Substitutions in a nanobody against a STAS domain protein

The target is a STAS domain-containing protein from Desulfobacteraceae.

Target sequence: MEIIQENTKGVEIFSVKGSLDSNTSTEFETRIYAALESGQRKLILNLEDLEYISSAGIRVMLKTTKDLKRMEGTVVLCALQDYVKEVFDIAGFDGYLNIEKSLEEAMVKI

Starting nanobody, numbered sequentially along the chain: QVQLVESGGGLVQPGRSLRLSCAASGYTLSEFVMAWYRQAPGKQRELVASILDDGYINYADSVKGRFTISRDNGKNTVYLQMNSLKPEDTAVYYCNVPQLNYWGQGTQVTVSS

Structure prediction before any mutation:
């Protein structure tokens, strides 16, 4: 797993490559919450290169969405590959997440 | 490959309970989402409940408060406790692992007086 983190116009963008399994999901959550501790409240998760997501990875995204909403911020997921998007759809979690088709659209929405 | 075997279905009267089990073989499922779907005659399959690694559960509105999903990762098994059953709950119930797109063969639940 590789995570590239950048800030553009007050938006913290996490680009995740490879797989979010149990171990890599813990690392991902740590980086997200370090950004929240530093005061970031607008996050984009660019999942263009994410090929697999575990139950733990889904939980991180759901928890982050809920916590940011409580903090009056937002997180937007974008560019899901078809397989990953289908996992969210079949598991019934797509309605709890802010999902956009592309990074460009996520930047507009956020 | 993963095989999923549902059991515990049957014919019951309204207001009664059933407990469905879904046993998995071929994989250890601790990293996977587990879900129950159902399909009534002439209807589309619909999600009943899904469960993450014990941390988060989603229920369809029609079953909230009556059904409880749980999992035992040591037994590679997911359960659906169905209380206060209604005729509308009549369906074939399927378990599913979304990440693997694996579906069981289903178990019939019939709720009728």
């Amino acid at each position: 797993m590789e995570i590239i983190q950048e800030n553009t116009k007050g938006v913290e963008i996490f680009s995740v490559k490879g797989s979010l399994d149990s171990n890599t999901s813990t690392e991902f959550e740590t980086r997200i919450y370090a950004a929240l501790e530093s005061g970031q409240r607008k996050l984009i998760l660019n999942l263009e290169d994410l090929e697999y997501i575990s139950s733990a990875g889904i939980r991180v995204m759901l928890k982050t969405t809920k916590d940011l909403k409580r903090m009056e911020g937002t997180v937007v997921l974008c560019a899901l590959q078809d397989y990953v998007k289908e996992v969210f759809d079949i598991a019934g979690f797509d309605g709890y997440l802010n999902i956009e088709k592309s990074l460009e659209e996520a930047m507009v929405k956020i | 490959q993963v095989q999923l075997v549902e059991s515990g279905g049957g014919l019951v009267q309204p207001g009664r309970s059933l407990r469905l089990s879904c046993a998995a073989s071929g994989y250890t499922l601790s990293e996977f989402v587990m879900a129950w779907y159902r399909q009534a005659p002439g209807k589309q399959r619909e999600l009943v409940a899904s469960i993450l690694d014990d941390g988060y559960i989603n229920y369809a509105d029609s079953v909230k408060g009556r059904f409880t999903i749980s999992r035992d990762n040591g037994k590679n098994t997911v359960y659906l406790q169905m209380n206060s059953l209604k005729p509308e709950d009549t369906a074939v119930y399927y378990c599913n692992v979304p990440q693997l797109n694996y579906w069981g063969q289903g178990t019939q639940v019939t709720v009728s007086s």

All structures and binding effects here are inferred by computation, not observed in experiments.

Q: Is the effect of Leu52Val + Asn58Phe on the nanobody's affinity enhancing, neutral or detrimental?

A: Enhancing, as predicted, and this variant becomes the parent sequence for the next step. In the binder's CDR2, Phe58 gives up asparagine's hydrogen bonds to target Gly92 and Tyr96, but keeps the packing against Phe93 and Tyr96 and adds Leu62. Val52 stays against target Arg59 and Phe93, trading Ile58 for Ser55. An aromatic ring plausibly suits this hydrophobic patch, though either substitution could be responsible.

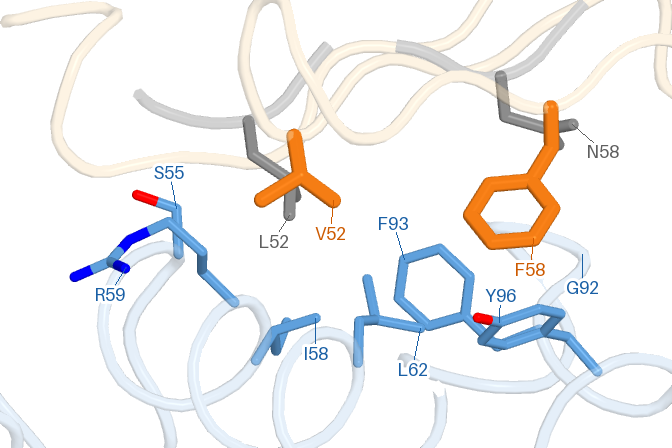
Leu52Val + Asn58Phe near target Arg59, Leu62, Phe93 and Tyr96, with old side chains in gray, new ones in orange and target residues in blue. Dashes in these pictures mark polar contacts in a single prediction; the description keeps to bonds found in a majority of the models.

Q: Should I prioritize Phe32His + Tyr56Phe + Ile57Thr + Phe58Arg when choosing binders to make?

A: No, predicted binding falls sharply, and the parent sequence stays. Binder Arg58 leaves target Leu62, Phe93 and Tyr96 for Ala91, Gly92 and the Asp89 backbone. Phe56 retains only target Leu62, and framework Tyr37 loses its hold on target Ile90. His32 gains a hydrogen bond to target Tyr52, while position 57 makes no lasting contact. The new polar bonds seem a poor exchange for the lost packing.

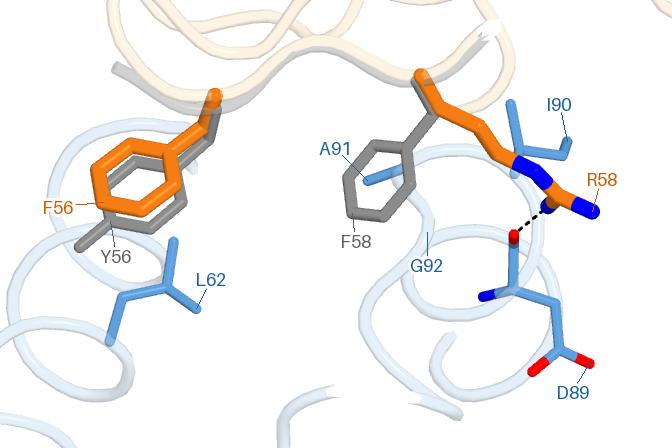
Phe58Arg + Tyr56Phe near target Leu62 and Asp89 to Gly92, with the old binder overlaid on the new pose.

Q: Does Asp53Gly + Tyr56Trp + Phe58Gln + Asn101Ile improve or worsen binding?

A: It worsens predicted binding and is dropped. Binder Gly53 cannot form aspartate's salt bridge with target Arg59, and Gln58 keeps only Phe93 of the hydrophobic patch. Trp56 exchanges target Arg59 and Lys63 for Lys66 and Tyr96. In CDR3, Ile101 gains packing against target Tyr83 and Glu86, a possible benefit hidden by the CDR2 losses.

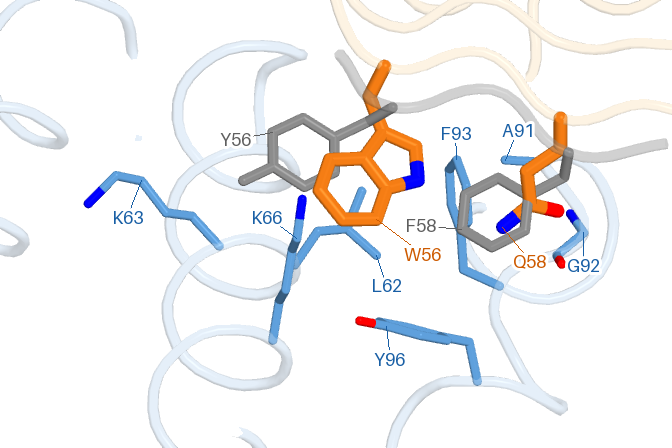
Tyr56Trp + Phe58Gln near target Leu62, Lys63, Lys66, Phe93 and Tyr96.

Q: How would you classify the effect of Gly55Glu + Tyr56Phe on affinity?

A: Enhancing in the prediction, and both substitutions join the parent sequence. Where binder Gly55 has no stable contact, Glu55 forms salt bridges with target Arg59 and Lys66, matching a negative charge to a positive helix face. Phe56 keeps tyrosine's packing against target Arg59, Leu62 and Lys63 and extends it to Lys66. The long carbon stems of arginine and lysine can support a ring while their tips pair with acids.

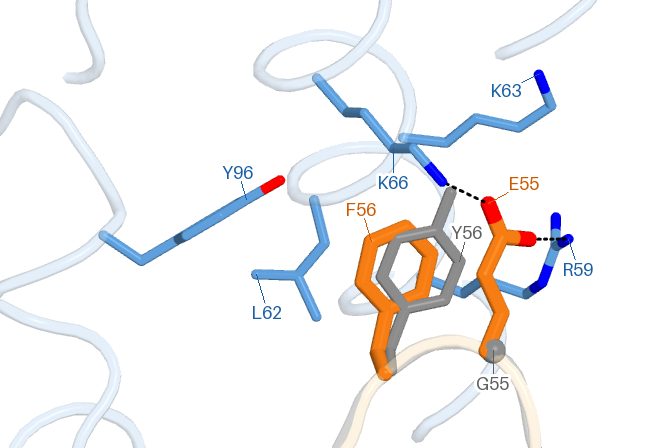
Gly55Glu + Tyr56Phe near target Arg59, Leu62, Lys63 and Lys66.

Q: Does Ser30Val + Ile57Thr + Pro98Ala + Asn101Ile deserve priority?

A: Yes, predicted binding rises, and all four are carried forward. Binder Asn101 only grazes target Ile90, whereas Ile101 lies against Tyr83, Glu86 and Ile90. The smaller Ala98 keeps target Ile90 but releases Val87 and Ala91, and neighbouring Gln99 gains target Tyr52. Val30 forms a backbone hydrogen bond to target Ser55, while Thr57 has no steady partner. The added nonpolar contact at 101 is a plausible contributor, but it is not isolated.

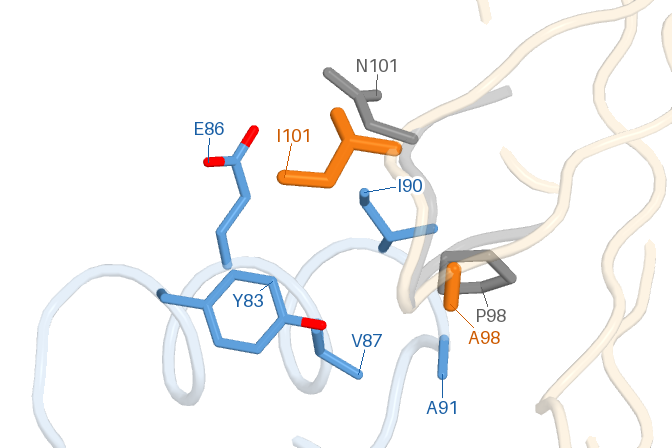
Pro98Ala + Asn101Ile near target Tyr83, Glu86, Val87 and Ile90.

Q: Can you tell me whether Ala35Arg + Ser50Ala + Asp53Glu + Phe58Ala helps or hurts binding?

A: It hurts predicted binding badly and is not kept. Binder Ala58 no longer reaches target Leu62 or Tyr96, and Ala50 lacks the hydroxyl that bonds to the target's Ala91 backbone. Glu53 trades the salt bridge with target Arg59 for hydrogen bonds to Ser55 and Ala56. Arg35 meets target Ile90 as binder Tyr37 loses it.

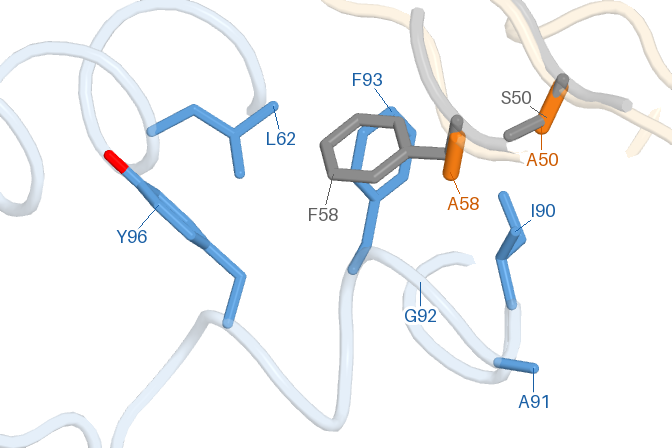
Phe58Ala + Ser50Ala near target Leu62, Ala91, Phe93 and Tyr96.

Q: Is Val52Lys + Phe56Met enhancing, neutral or detrimental?

A: Strongly detrimental to predicted affinity, so the parent sequence stands. The variant cannot be placed reliably on the target, leaving no new contacts to interpret. In the parent, binder Val52 sits among target Ile58, Leu62 and Phe93, beside Arg59. Lysine there might bury a positive charge next to another, while methionine removes the flat ring at 56.

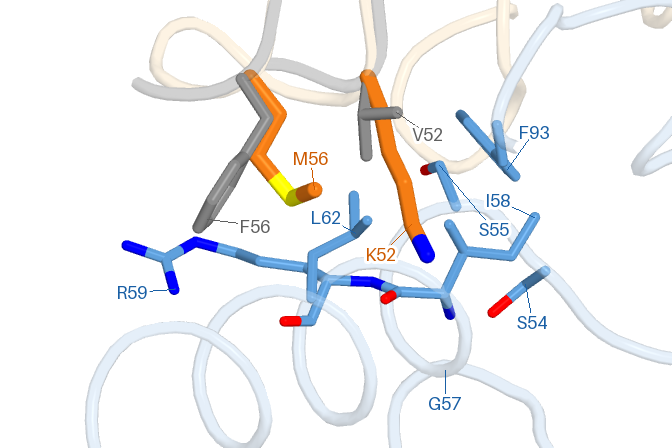
Val52Lys + Phe56Met overlaid on the parent's pose, near target Ile58, Arg59, Leu62 and Phe93.

Q: Should Asp53Trp + Ala98Thr be a priority?

A: No, computed binding falls, and the pair is set aside. Binder Trp53 covers target Ser55, Ala56 and Arg59 but has no charge to pair with the arginine, and binder Glu55 loses its bridge to target Lys66. Thr98 adds contact with target Val87. The extra packing apparently fails to repay the lost charge pairing.

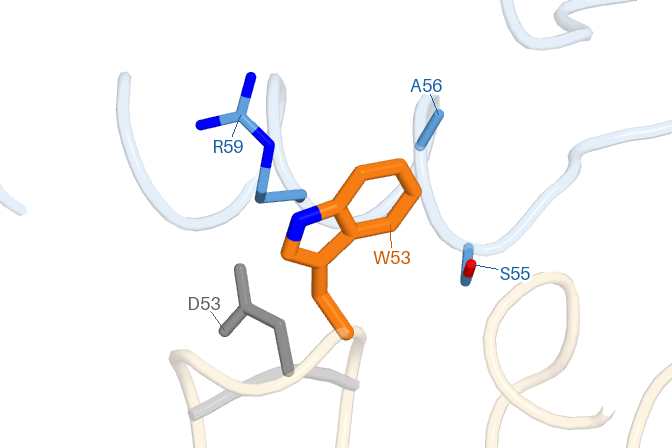
Asp53Trp near target Ser55, Ala56 and Arg59.

Q: Does Val30Pro + Val33Ala improve or worsen binding?

A: It worsens modelled binding, and neither is retained. Binder Pro30 preserves the backbone hydrogen bond to target Ser55. Val33 rests against target Ser55 and Phe93, whereas the shorter Ala33 only brushes that surface. Lost packing at 33 is therefore the more visible explanation.

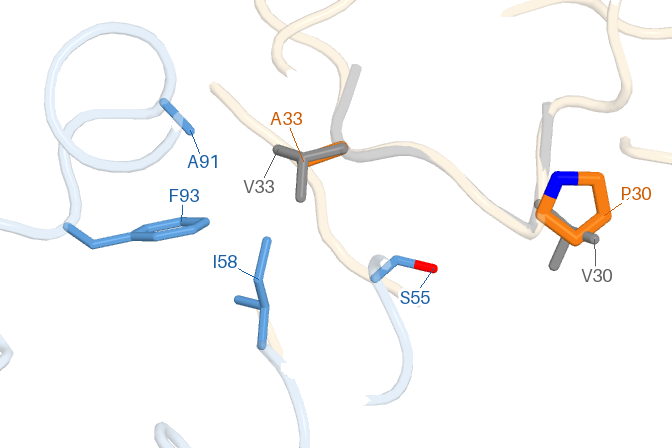
Val33Ala + Val30Pro near target Ser55, Ile58, Ala91 and Phe93.

Q: How should the effect of Glu31Ser + Phe56Val be classified?

A: Strongly detrimental in the prediction, leaving the parent sequence unchanged. Binder Ser31 keeps the bonds to target Ser55, which use the binder's backbone. Val56, however, holds only target Arg59, where phenylalanine also spans Leu62, Lys63, Lys66 and Tyr96. Binder Val52 loses target Leu62 and Glu55 loses target Lys66, suggesting that the ring also helps seat its neighbours.

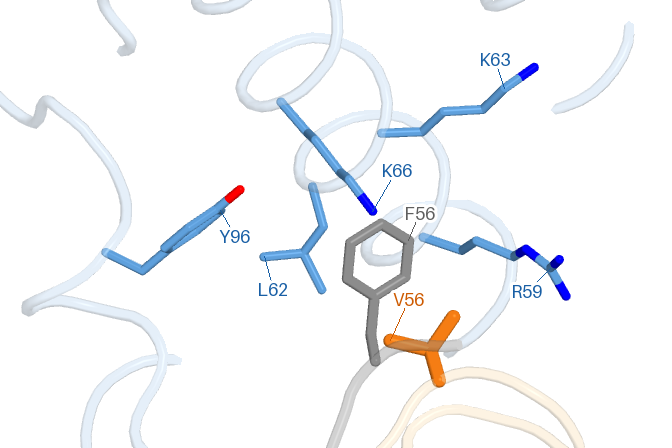
Phe56Val near target Arg59, Leu62, Lys63, Lys66 and Tyr96.

Q: Should I prioritize Leu29Ile + Val52Leu + Phe58Arg + Ala98Pro?

A: No, binding is expected to fall steeply, and the set is dropped. Binder Arg58 bonds to the target's Gly92 backbone and still touches Tyr96, but loses Leu62 and Phe93. Leu52 also misses target Leu62 despite being larger than valine. Pro98 regains target Ala91, and position 29 remains without a steady contact. As in step 2, arginine seems a poor cover for the hydrophobic patch.

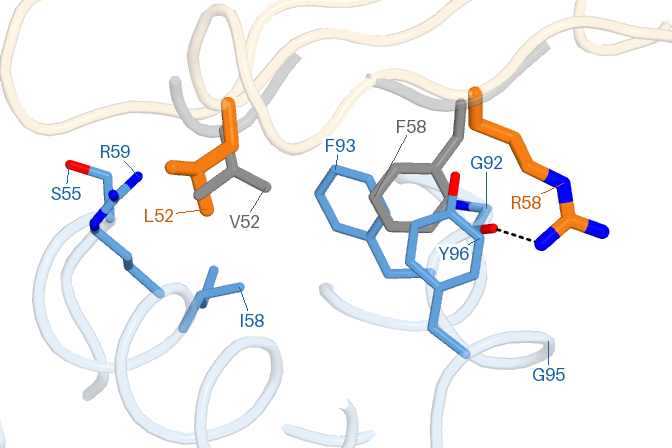
Val52Leu + Phe58Arg near target Ile58, Arg59, Gly92, Phe93 and Tyr96.

Q: Is binding better or worse with Glu31Gln + Glu55Ser + Asn96Arg + Ile101Thr?

A: Worse, by prediction, so the parent sequence stays. Serine at binder position 55 loses the salt bridges to target Arg59 and Lys66, and Thr101 comes away from target Tyr83, Glu86 and Ile90. Binder Gln31 preserves the backbone bonds, and binder Arg96 gains packing against target Ile90. The losses at 55 and 101 are the likelier causes.

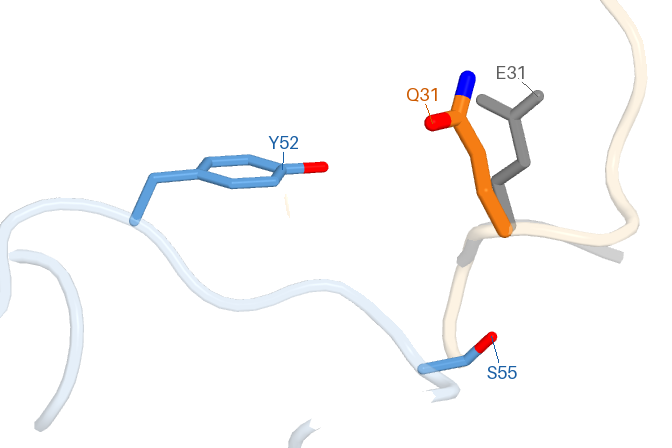
Glu31Gln near target Tyr52 and Ser55.

Q: Would you call Asp53Pro + Phe56Thr enhancing, neutral or detrimental?

A: Highly detrimental to computed affinity, and it is discarded. Binder Pro53 touches target Ser55 instead of pairing with Arg59, and the small, polar Thr56 keeps none of the ring's contacts. Backbone hydrogen bonds from binder Val30 and Glu31 to target Ser55 are also lost, suggesting that the disturbance spreads into CDR1.

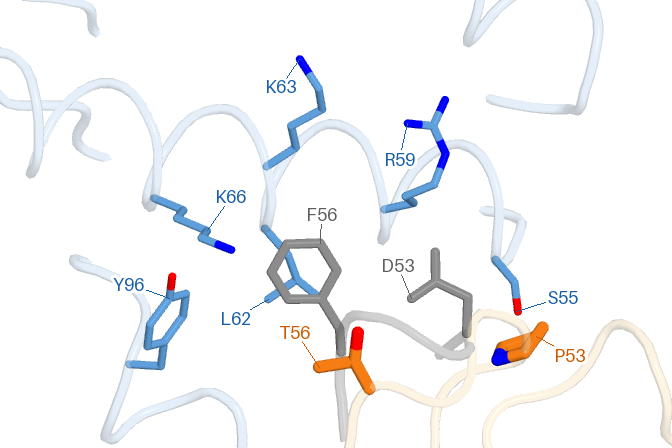
Phe56Thr + Asp53Pro near target Ser55, Arg59, Leu62 and Lys66.

Q: Is Glu55Gln + Phe56Ile worth prioritizing?

A: No, predicted binding drops a long way, and the parent sequence holds. Binder Gln55 has nearly glutamate's shape but no charge, and it lets go of target Arg59 and Lys66. Ile56, like valine earlier, reaches only target Arg59. Hydrophobicity alone appears insufficient at 56, where a broad ring covers more of the helix.

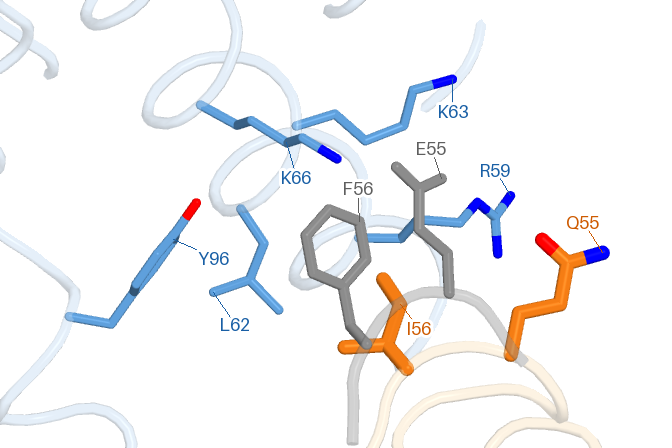
Phe56Ile + Glu55Gln near target Arg59, Leu62, Lys63 and Lys66.

Q: Does Val52Leu + Ile101Asn improve or worsen binding?

A: It greatly worsens predicted binding, so neither return to a starting residue is kept. Binder Asn101 loses target Tyr83 and only skims Glu86 and Ile90. Binder Leu52 and Phe58 both lose target Leu62, while Phe56 loses target Lys66. The longer leucine may shift CDR2 away from its fit, though its share cannot be separated from that of Asn101.

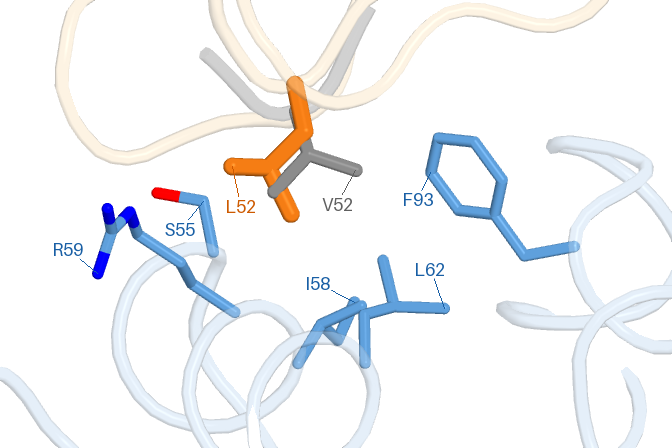
Val52Leu near target Ser55, Ile58, Arg59, Leu62 and Phe93.

Q: What class of effect does Phe32His + Glu55Gly + Ala98Pro + Ile101Asn have on affinity?

A: A detrimental one in the model, and the parent sequence is retained. Binder Gly55 forfeits the salt bridges, and Asn101 loses isoleucine's packing against target Tyr83 and Glu86. Pro98 recovers target Val87 and Ala91 without rescuing the design. His32, like phenylalanine, makes only marginal contact.

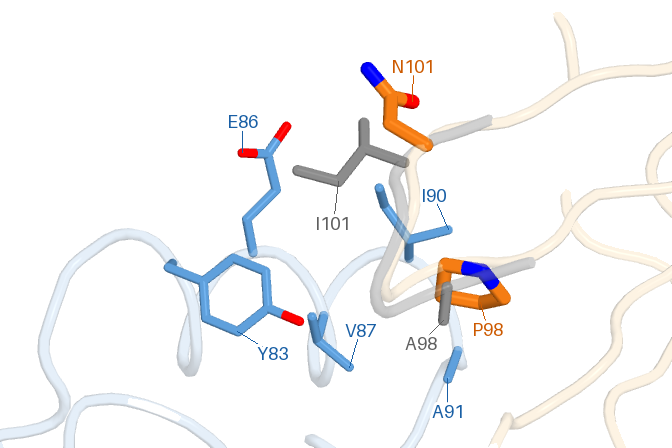
Ala98Pro + Ile101Asn near target Tyr83, Glu86, Val87, Ile90 and Ala91.

Q: Should I favor Phe32Glu + Asp53Glu + Phe56Asn + Phe58Trp when picking binders?

A: No, predicted binding is far weaker, and the set is rejected. No dependable binding arrangement emerges, so contacts cannot explain the result. Replacing both CDR2 phenylalanines, one with a small polar group and one with a bulkier ring, may disrupt the packing around target Leu62.

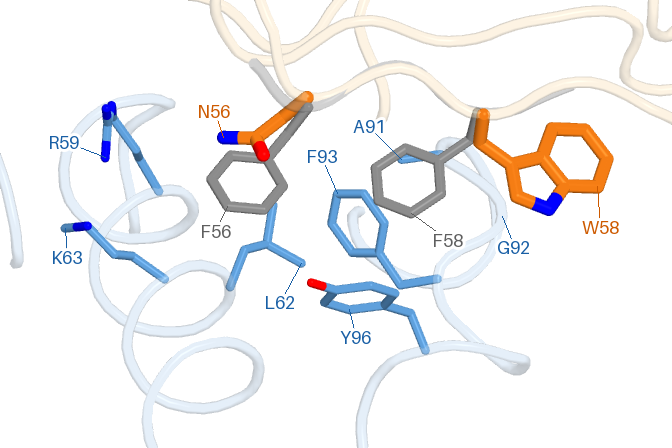
Phe56Asn + Phe58Trp overlaid on the parent's pose, near target Leu62, Lys63, Phe93 and Tyr96.

Q: Can you tell me whether Ser50Arg + Val52Leu improves or worsens binding?

A: It worsens modelled binding severely and is not adopted. Binder Arg50 keeps the hydrogen bond to the target's Ala91 backbone and adds packing against Gly92 and Phe93. Yet the pattern of step 15 recurs: binder Leu52 and Phe58 miss target Leu62, and Phe56 misses target Lys66. Leucine is common to both steps, which strengthens the suspicion that it fits this parent poorly.

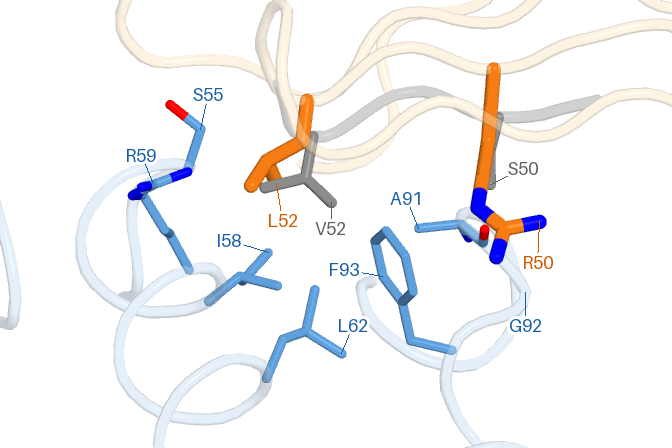
Val52Leu + Ser50Arg near target Ile58, Leu62, Ala91, Gly92 and Phe93.

Q: Is Phe32Tyr + Glu55Asp + Phe58Trp + Ile101Thr enhancing, neutral or detrimental?

A: Strongly detrimental to predicted affinity, and the parent sequence remains. Binder Asp55 keeps the negative charge but forms no salt bridge, presumably because it is too short. Trp58 lies against target Gly92 and Phe93, away from Leu62 and Tyr96. Thr101 disengages, framework Tyr37 loses target Ile90, and binder Tyr32 stays peripheral.

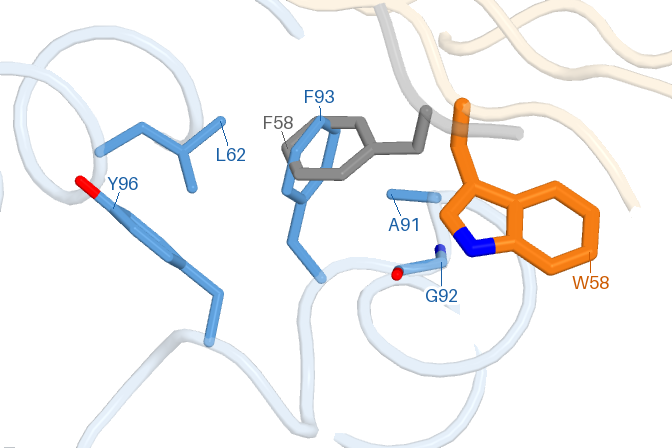
Phe58Trp near target Leu62, Gly92, Phe93 and Tyr96.

The best design overall comes from step 5. It carries Ser30Val + Leu52Val + Gly55Glu + Tyr56Phe + Ile57Thr + Asn58Phe + Pro98Ala + Asn101Ile, has a confidently modelled interface, and is predicted to bind far better than the starting nanobody.

Final sequence: QVQLVESGGGLVQPGRSLRLSCAASGYTLVEFVMAWYRQAPGKQRELVASIVDDEFTFYADSVKGRFTISRDNGKNTVYLQMNSLKPEDTAVYYCNVAQLIYWGQGTQVTVSS

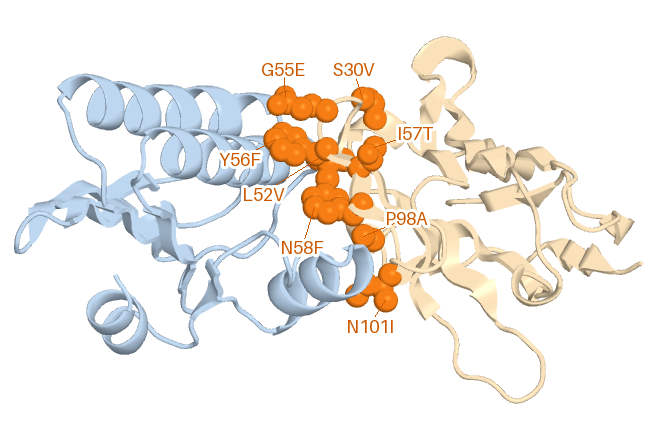
The final complex, with the target in pale blue, the binder in pale orange and side chains that differ from the start as orange spheres.

Every step combines substitutions, so preferences at single positions are inferences. The predictions favor a CDR2 that fits closely around target Leu62, Phe93 and Tyr96, with a compact valine at binder position 52 and phenylalanines at 56 and 58. Beside this core they favor acids of suitable length: binder Asp53 for target Arg59, and binder Glu55 for both Arg59 and Lys66.

Around target Tyr83, Glu86 and Ile90, the favored design places a nonpolar Ile101, with a small Ala98 nearby. It keeps binder Val33 against target Phe93, along with the hydrogen bonds from binder Tyr37, Ser50 and Gln99 to the target's backbone. Binder positions 30 and 31 hold target Ser55 through their own backbone, so their side chains seem less important.

The predictions disfavor designs with leucine or lysine at binder position 52, a non-aromatic residue at 56, or a small, polar or oversized one at 58. They also disfavor removing either acid, shortening Glu55, or making 101 polar. New hydrogen bonds at the edge do not appear to repay the loss of hydrophobic packing and the salt bridges beside it.